The surface that this nanobody covers on universal stress protein A from Chloroflexota is a helical stretch with loops beside it. The helical part offers leucine and isoleucine side chains among polar and charged neighbours, while the loops add glycines, prolines and further nonpolar groups.

Target sequence: MFKRILVALDGSTHSQRSFEYAKDLTLKYSAQLVLIHAFGPIPRELGSPIIEQIEAHAVEEGRRIVEQAQAQLANMNLNVTTEILEGPAAEAILRTAETYTCDLIVLGSRGLGTFEGLLLGSVSNTVLQHAKIPVLIVK

Starting nanobody: QVQLQESGGGLVQAGGSLRLSCVASGRTSSIIALVWFRQAPGKERKFVAAIYQGFTNYAESVKGRFTISRDNAKNTVHLQMNSLKPEDTAVYYCHSFTYRGNDHYWGKGTQVTVSS

Computed backbone of the complex, before any changes:
């Protein structure tokens, strides 16, 4: 059924749960897995060198998040691709899914910056409204 | 989950000085940078100064007159404003954001009025 599964990571417990579901589905379907982390966007008004310093920090933290997930995939012989991108997260997710021809998007219902009490975070809601492929929301 | 509170505004004559403060509270460990913006009546909100770690940047119109600094122990940012001009009259807002979740936080603002 699924041949290439995308999962979005932000380091939250919701993100960890969504990753666990994506991992299980990837194994069951012998699919390829795409891990994505989006940061920013960083306001251009901040100027240099502040923009570059924030970007470097954001990329390093994104690398840590993705590497932690990759470590959980050790010894599973999975085809894993990783992306760390700047931009509005929903746009980055949707564009990456298209670029890699993914046939499932997996993400958490909420992220780190979501207000308590909301059913869905803004990223999840936007991806659901605009995705042209199945989306699995993990609560 | 971050709240920002500005203080230090007021009325000052041209050529005078003011020191603004912004105190961050809540989940401040996720804050990347602290930024000052200002908005004159009927105008768009404009960048004034930013600080990230030891790096600072300023709008051209305030370079050499304004100095931004941060006290990490108190989660406080200061804006020292010298040689004030009537054109500096505005509401000054403290702003912060996180690189995850694309969250932006704004204070309520503090009025600075520079009389000629």
């Amino acid at each position: 059924m699924f041949k290439r599964i995308l999962v979005a990571l932000d380091g939250s417990t919701h993100s960890q749960r969504s990753f666990e579901y994506a991992k299980d589905l990837t194994l069951k379907y012998s699919a390829q897995l795409v891990l994505i982390h989006a940061f920013g966007p960083i306001p251009r008004e901040l100027g240099s060198p502040i923009i570059e310093q924030i970007e470097a920090h954001a990329v390093e933290e994104g690398r840590r998040i993705v590497e932690q997930a990759q470590a959980q995939l050790a010894n599973m012989n999975l085809n894993v691709t990783t992306e760390i991108l700047e931009g509005p997260a929903a746009e980055a997710i949707l564009r990456t899914a298209e670029t890699y021809t993914c046939d499932l998007i997996v993400l958490g219902s909420r992220g780190l910056g979501t207000f308590e009490g909301l059913l869905l975070g803004s990223v999840s809601n936007t991806v659901l409204q605009h995705a042209k492929i199945p989306v699995l929301i993990v609560k | 989950q971050v709240q920002l509170q500005e203080s230090g505004g007021g009325l000052v004559q041209a050529g005078g000085s003011l020191r603004l403060s912004c105190v961050a509270s809540g989940r401040t460990s996720s804050i990347i940078a602290l930024v000052w913006f200002r908005q004159a009546p009927g105008k768009e909100r404009k960048f004034v100064a930013a600080i990230y770690q030891g790096f600072t940047n300023y709008a051209e119109s305030v370079k050499g007159r304004f100095t931004i600094s941060r006290d990490n122990a108190k989660n406080t940012v200061h804006l020292q404003m010298n040689s004030l001009k009537p054109e500096d009259t505005a509401v000054y807002y403290c702003h912060s954001f996180t690189y995850r979740g694309n969250d932006h936080y704004w204070g309520k603002g503090t009025q600075v009025t520079v009389s000629s």

Both chains are numbered sequentially, without any antibody numbering scheme. All structures and effects here are computed, by comparing modelled interfaces, and none is measured. Mutations are always in the nanobody, and each mutant is made from and compared with the template, the best design up to that point.

At the start, the nanobody's V35, F47 and F97 gather around target L46, whose backbone forms a hydrogen bond with nanobody N57. In CDR2, Y52 and F55 lie against target I50 and Q53. In CDR3, Y99 covers target H57, A58 and E61, and R100 forms a salt bridge with that glutamate.

Y52F, in CDR2, leaves predicted binding essentially unchanged. Without its hydroxyl, the ring still rests on target Q53 and I54 and trades contact with I50 for H57. The hydroxyl seems to contribute little in this setting, and the template keeps its tyrosine.

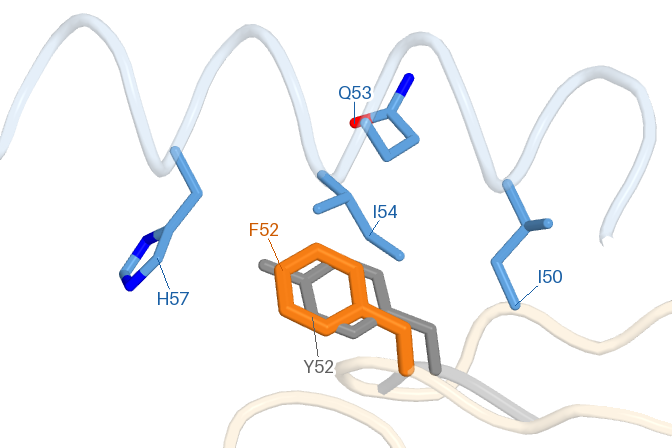
Y52F beside target I50, Q53, I54 and H57, with the old side chain in gray, the new one in orange and target residues in blue. Here and below, any dashes link polar atoms that lie close in one sampled model; the text follows the consensus of the predictions, so the two can differ.

A50R + F55D + Y99K + R100Y is predicted to bind far worse. No reliable pose emerges, so the new contacts are unknown. The mutations put charges where A50 grazes target L46 and I50 and where the F55 and Y99 rings pack, and they remove the arginine paired with target E61. Any of these could be costly, and the set is dropped.

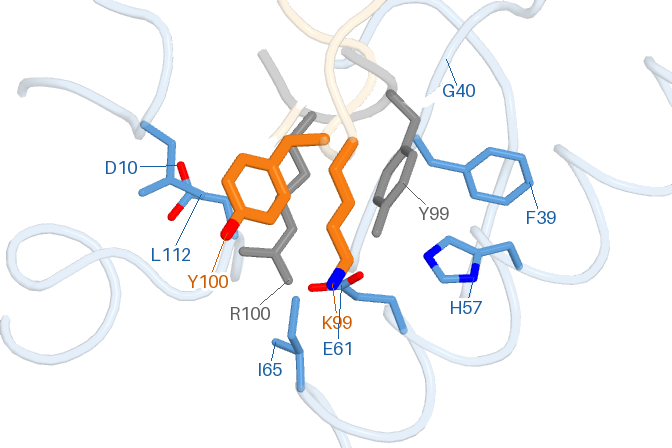
R100Y and Y99K laid onto the template's pose, near target G40, H57, E61 and L112.

With G101T, in CDR3, predicted binding is improved. The glycine has no consistent contact with the target, whereas threonine packs against target L112. Its branched side chain probably supplies a small nonpolar surface for the leucine, and it may also stiffen the loop. T101 enters the template.

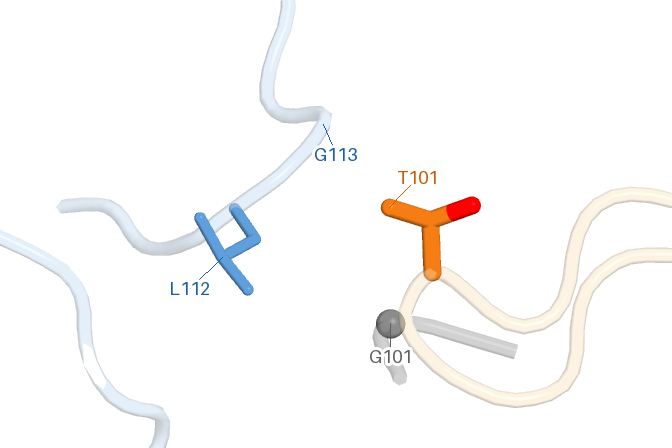
G101T next to target L112 and G113.

Y52F, made on this new template, again leaves predicted binding about the same. Phenylalanine keeps the tyrosine's contacts with target I50, Q53 and I54 and adds H57. The extra contact brings no evident benefit, and tyrosine stays.

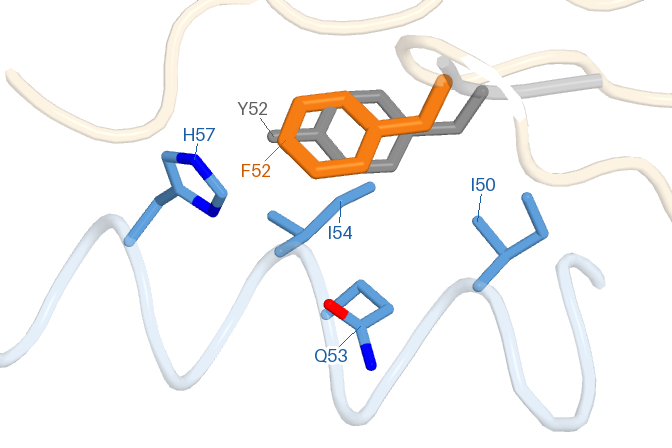
Y52F among target I50, Q53, I54 and H57.

A33T + Q53L + F97W + N102D outperforms the template in silico. In CDR3, the larger ring of W97 keeps target P43 and L46 and extends to G40, P41, I42 and I54, while D102 settles against G40 and P41, which the asparagine only brushes. T33 in CDR1 firms up a marginal contact with target I54. In CDR2, L53 meets target H57, where the nanobody's glutamine has no steady partner.

Nearby, nanobody Y52 gains packing and a hydrogen bond with target H57, while I32 lets go of target I54, and V35 and F47 of target L46. Broader coverage of the loop and helix plausibly explains the gain, but no single mutation can be credited. All four are carried forward.

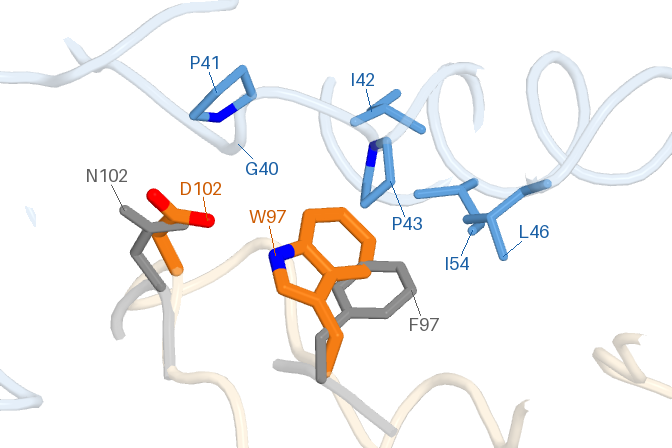
F97W and N102D with target G40, P41, I42, P43, L46 and I54.

Y52F, in this altered setting, is predicted to bind more tightly. The ring stays on target Q53, I54 and H57 but gives up I50 and the hydrogen bond to H57, while nanobody T33 and F47 pick up target L46. A slight resettling toward that leucine may outweigh the lost bond, though the contacts do not establish this. F52 joins the template, showing that a mutation neutral in one background can be expected to help in another.

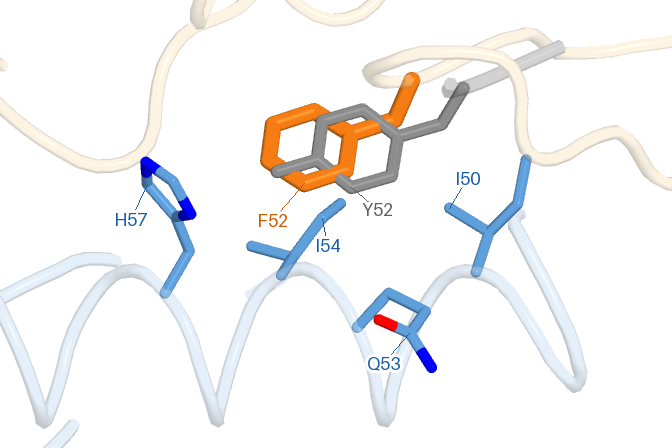
Y52F against target I50, Q53, I54 and H57.

I31T, in CDR1, makes no real difference to predicted binding. Isoleucine only skims target H57, and the smaller threonine has no lasting contact, so there seems to be little to lose here. The template retains I31.

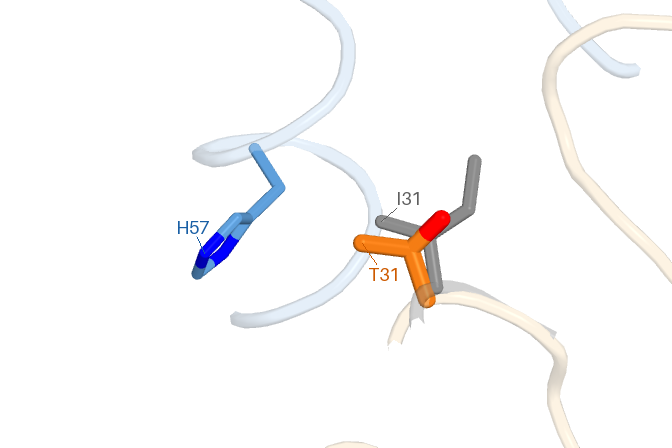
I31T near target H57.

F52T is predicted to bind much more weakly. Threonine touches target I50 and I54 but cannot replace the ring's contacts with Q53 and H57, and nanobody T33 loses target I54. New contacts from nanobody Q1 to target F115 and a hydrogen bond from Y99 to target H57 do not compensate. Set beside the tyrosine and phenylalanine results, this suggests that position 52 needs a broad aromatic face to span the helix. F52 stays.

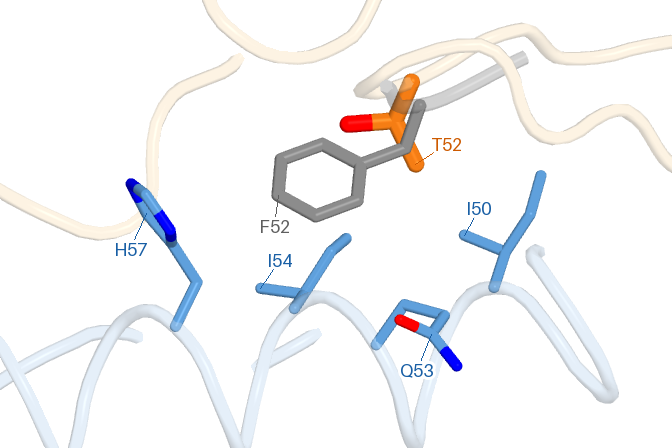
F52T with target I50, Q53, I54 and H57.

Y99S, in CDR3, reduces predicted binding. The template's tyrosine lies across target I54, H57, A58 and E61 and hydrogen bonds to E61. Serine loses all of this and keeps only the backbone-to-backbone hydrogen bond with target G40. Nanobody R100 and T101 reach target I65 and D10 respectively, while D102 loses P41. The backbone bond is apparently no substitute for a side chain that covers the helix, and the mutant is set aside.

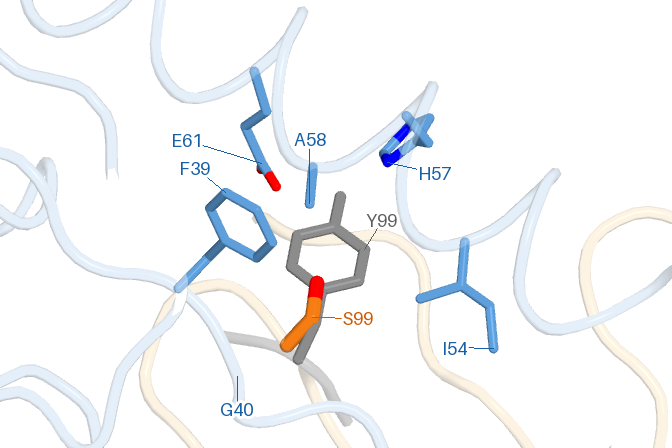
Y99S amid target F39, G40, I54, H57, A58 and E61.

D102L, further along CDR3, underperforms the template in silico by a wide margin. Leucine packs on target G40 and P41 just as aspartate does, and nanobody I31 and Y99 even gain interactions with target H57, so the contacts do not explain the loss. A small polar group may suit the local solvent exposure or loop shape better than a greasy one. D102 is kept.

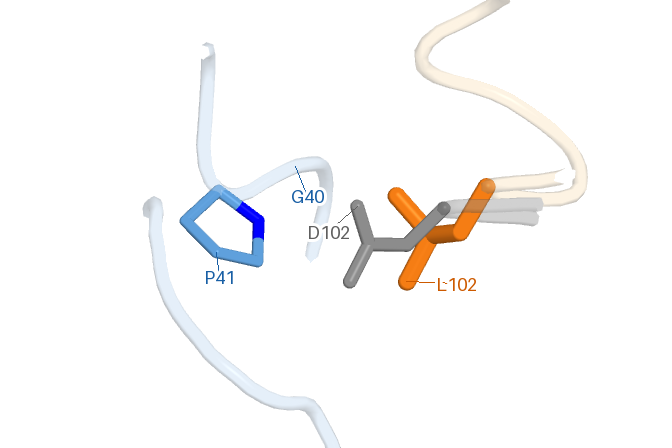
D102L beside target G40 and P41.

F55L, in CDR2, is expected to hurt binding. Leucine retains target Q53 and adds P49, but contacts lapse elsewhere: nanobody F47 with target L46, N57 with target I50, and Y99 with target E61. The flat ring may help seat the whole nanobody in a way that a branched chain does not, and it remains in the template.

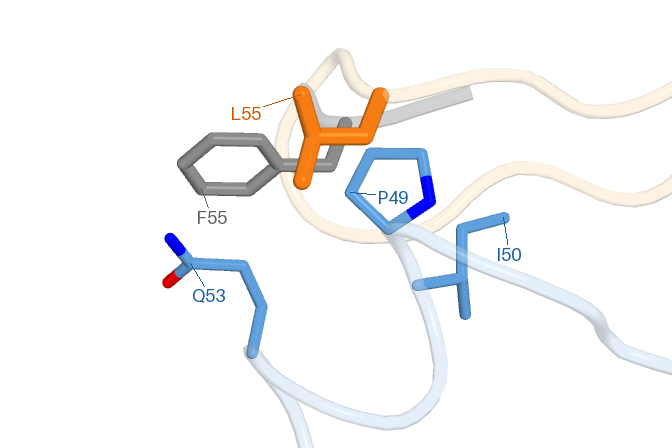
F55L near target P49, I50 and Q53.

The mutant Y99E is predicted to bind worse. Glutamate preserves the backbone bond to target G40, packs on I54 and A58 and hydrogen bonds to H57, but it brings a negative charge close to target E61, the tyrosine's hydrogen-bonding partner. Nanobody R100 and T101 gain contacts around target D10 and I65, while T33 loses L46 and D102 loses P41. Repulsion may contribute, but since neutral serine also fares worse, loss of the tyrosine is the likelier common cause. Y99 stays.

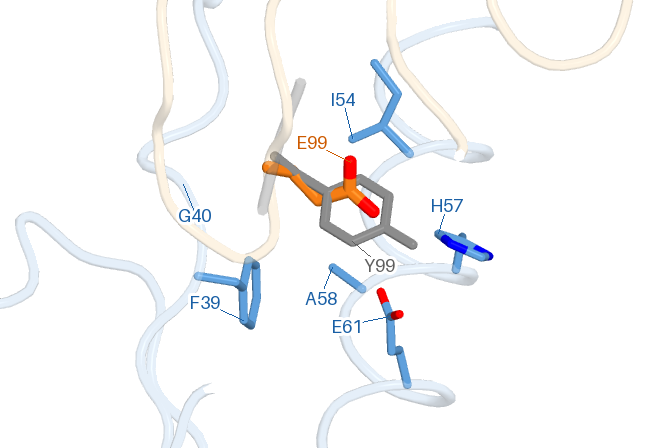
Y99E amid target F39, G40, I54, H57, A58 and E61.

With T56N, in CDR2, predicted binding is largely unchanged. Both side chains sit at the fringe of target P49 and I50, and a new contact between nanobody Q1 and target F115 has no evident effect. This edge position seems to accept either small polar residue, and the template keeps threonine.

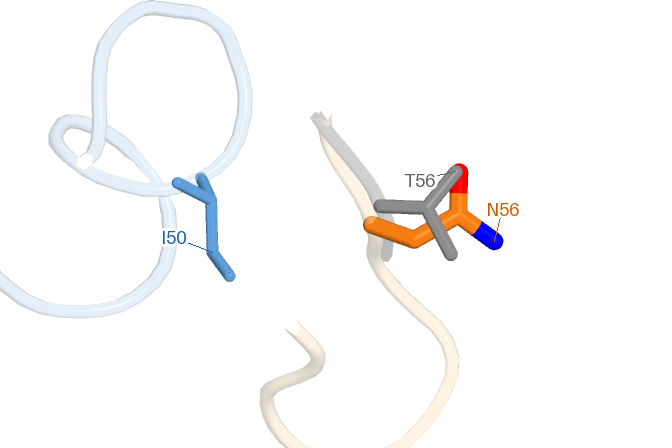
T56N near target I50.

I31Q is predicted to bind about as well as the template. Glutamine gives up the faint touch on target H57, and nanobody T33 loses target I54 without apparent cost. Like the threonine mutant, it suggests that position 31 is peripheral, and it is not carried forward.

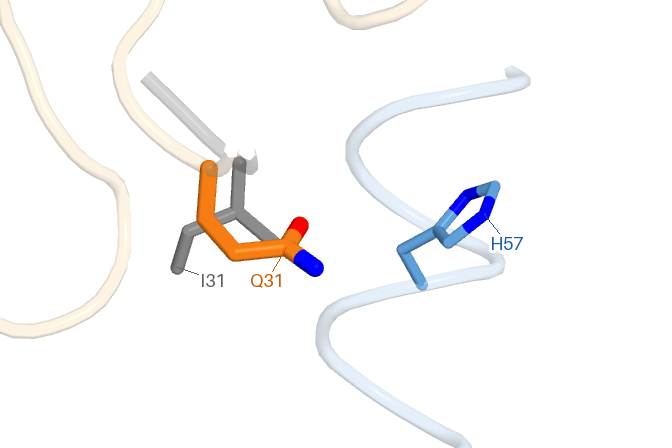
I31Q close to target H57.

For F55L + Y99L + T101S + D102L, predicted binding is sharply reduced. The complex has no dependable pose from which to read new contacts. F55L and D102L are each unfavorable alone, Y99L removes the ring and hydroxyl that engage the helix, and T101S trims a side chain lying on target L112 and G113. The losses may accumulate, but the shares of Y99L and T101S cannot be separated. The template stands.

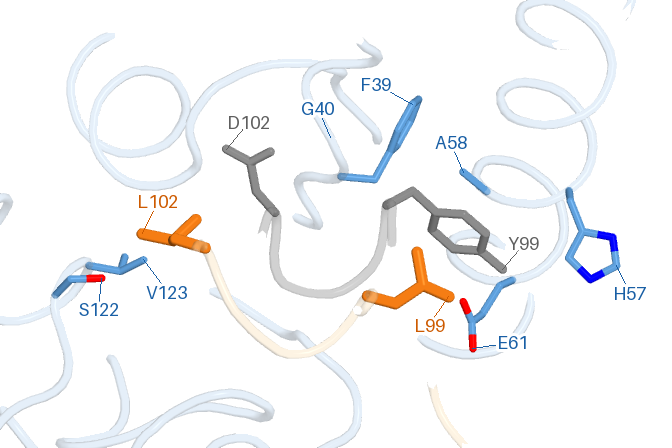
Y99L and D102L laid onto the template's pose, with target G40, H57, A58 and E61 among the residues drawn.

The best design overall carries A33T + Y52F + Q53L + F97W + G101T + N102D. It is predicted to bind far better than the starting nanobody, although confidence in its modelled interface is only moderate.

Final nanobody: QVQLQESGGGLVQAGGSLRLSCVASGRTSSIITLVWFRQAPGKERKFVAAIFLGFTNYAESVKGRFTISRDNAKNTVHLQMNSLKPEDTAVYYCHSWTYRTDDHYWGKGTQVTVSS

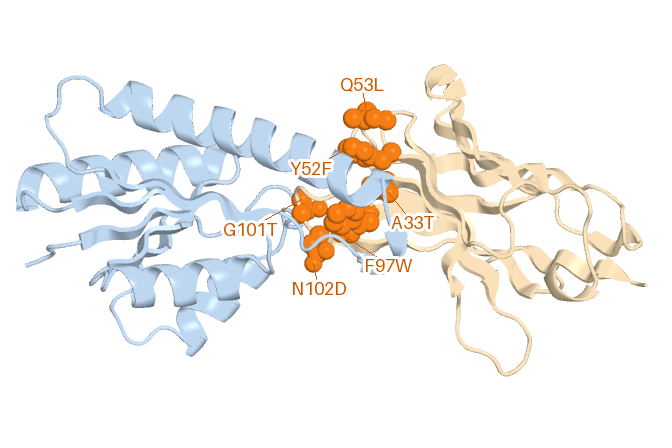
The final complex, with the target in pale blue, the nanobody in pale orange and side chains that differ from the start as orange spheres.

On this target, the predictions favor aromatic side chains laid along the helix: phenylalanine at nanobody position 52 over target Q53, I54 and H57, another at 55 against target Q53, and tyrosine at 99, covering the stretch from target I54 to E61 and hydrogen bonding to the glutamate. For the loops they favor threonine at 101 against target L112 and G113, and aspartate over leucine at 102 beside target G40 and P41. Tryptophan at 97, bridging the target's proline-containing loop to L46 and I54, is supported only as part of a group with nanobody T33, L53 and D102. The nanobody's R100 salt bridge to target E61 and N57 hydrogen bond to the target L46 backbone persist in the final model, though neither is tested alone.

Nanobody positions 31 and 56 appear tolerant of the polar replacements tried. The changes to avoid, by these predictions, are giving up the rings at 52, 55 or 99, placing an acid at 99 next to target E61, and putting a hydrophobic residue such as leucine at 102.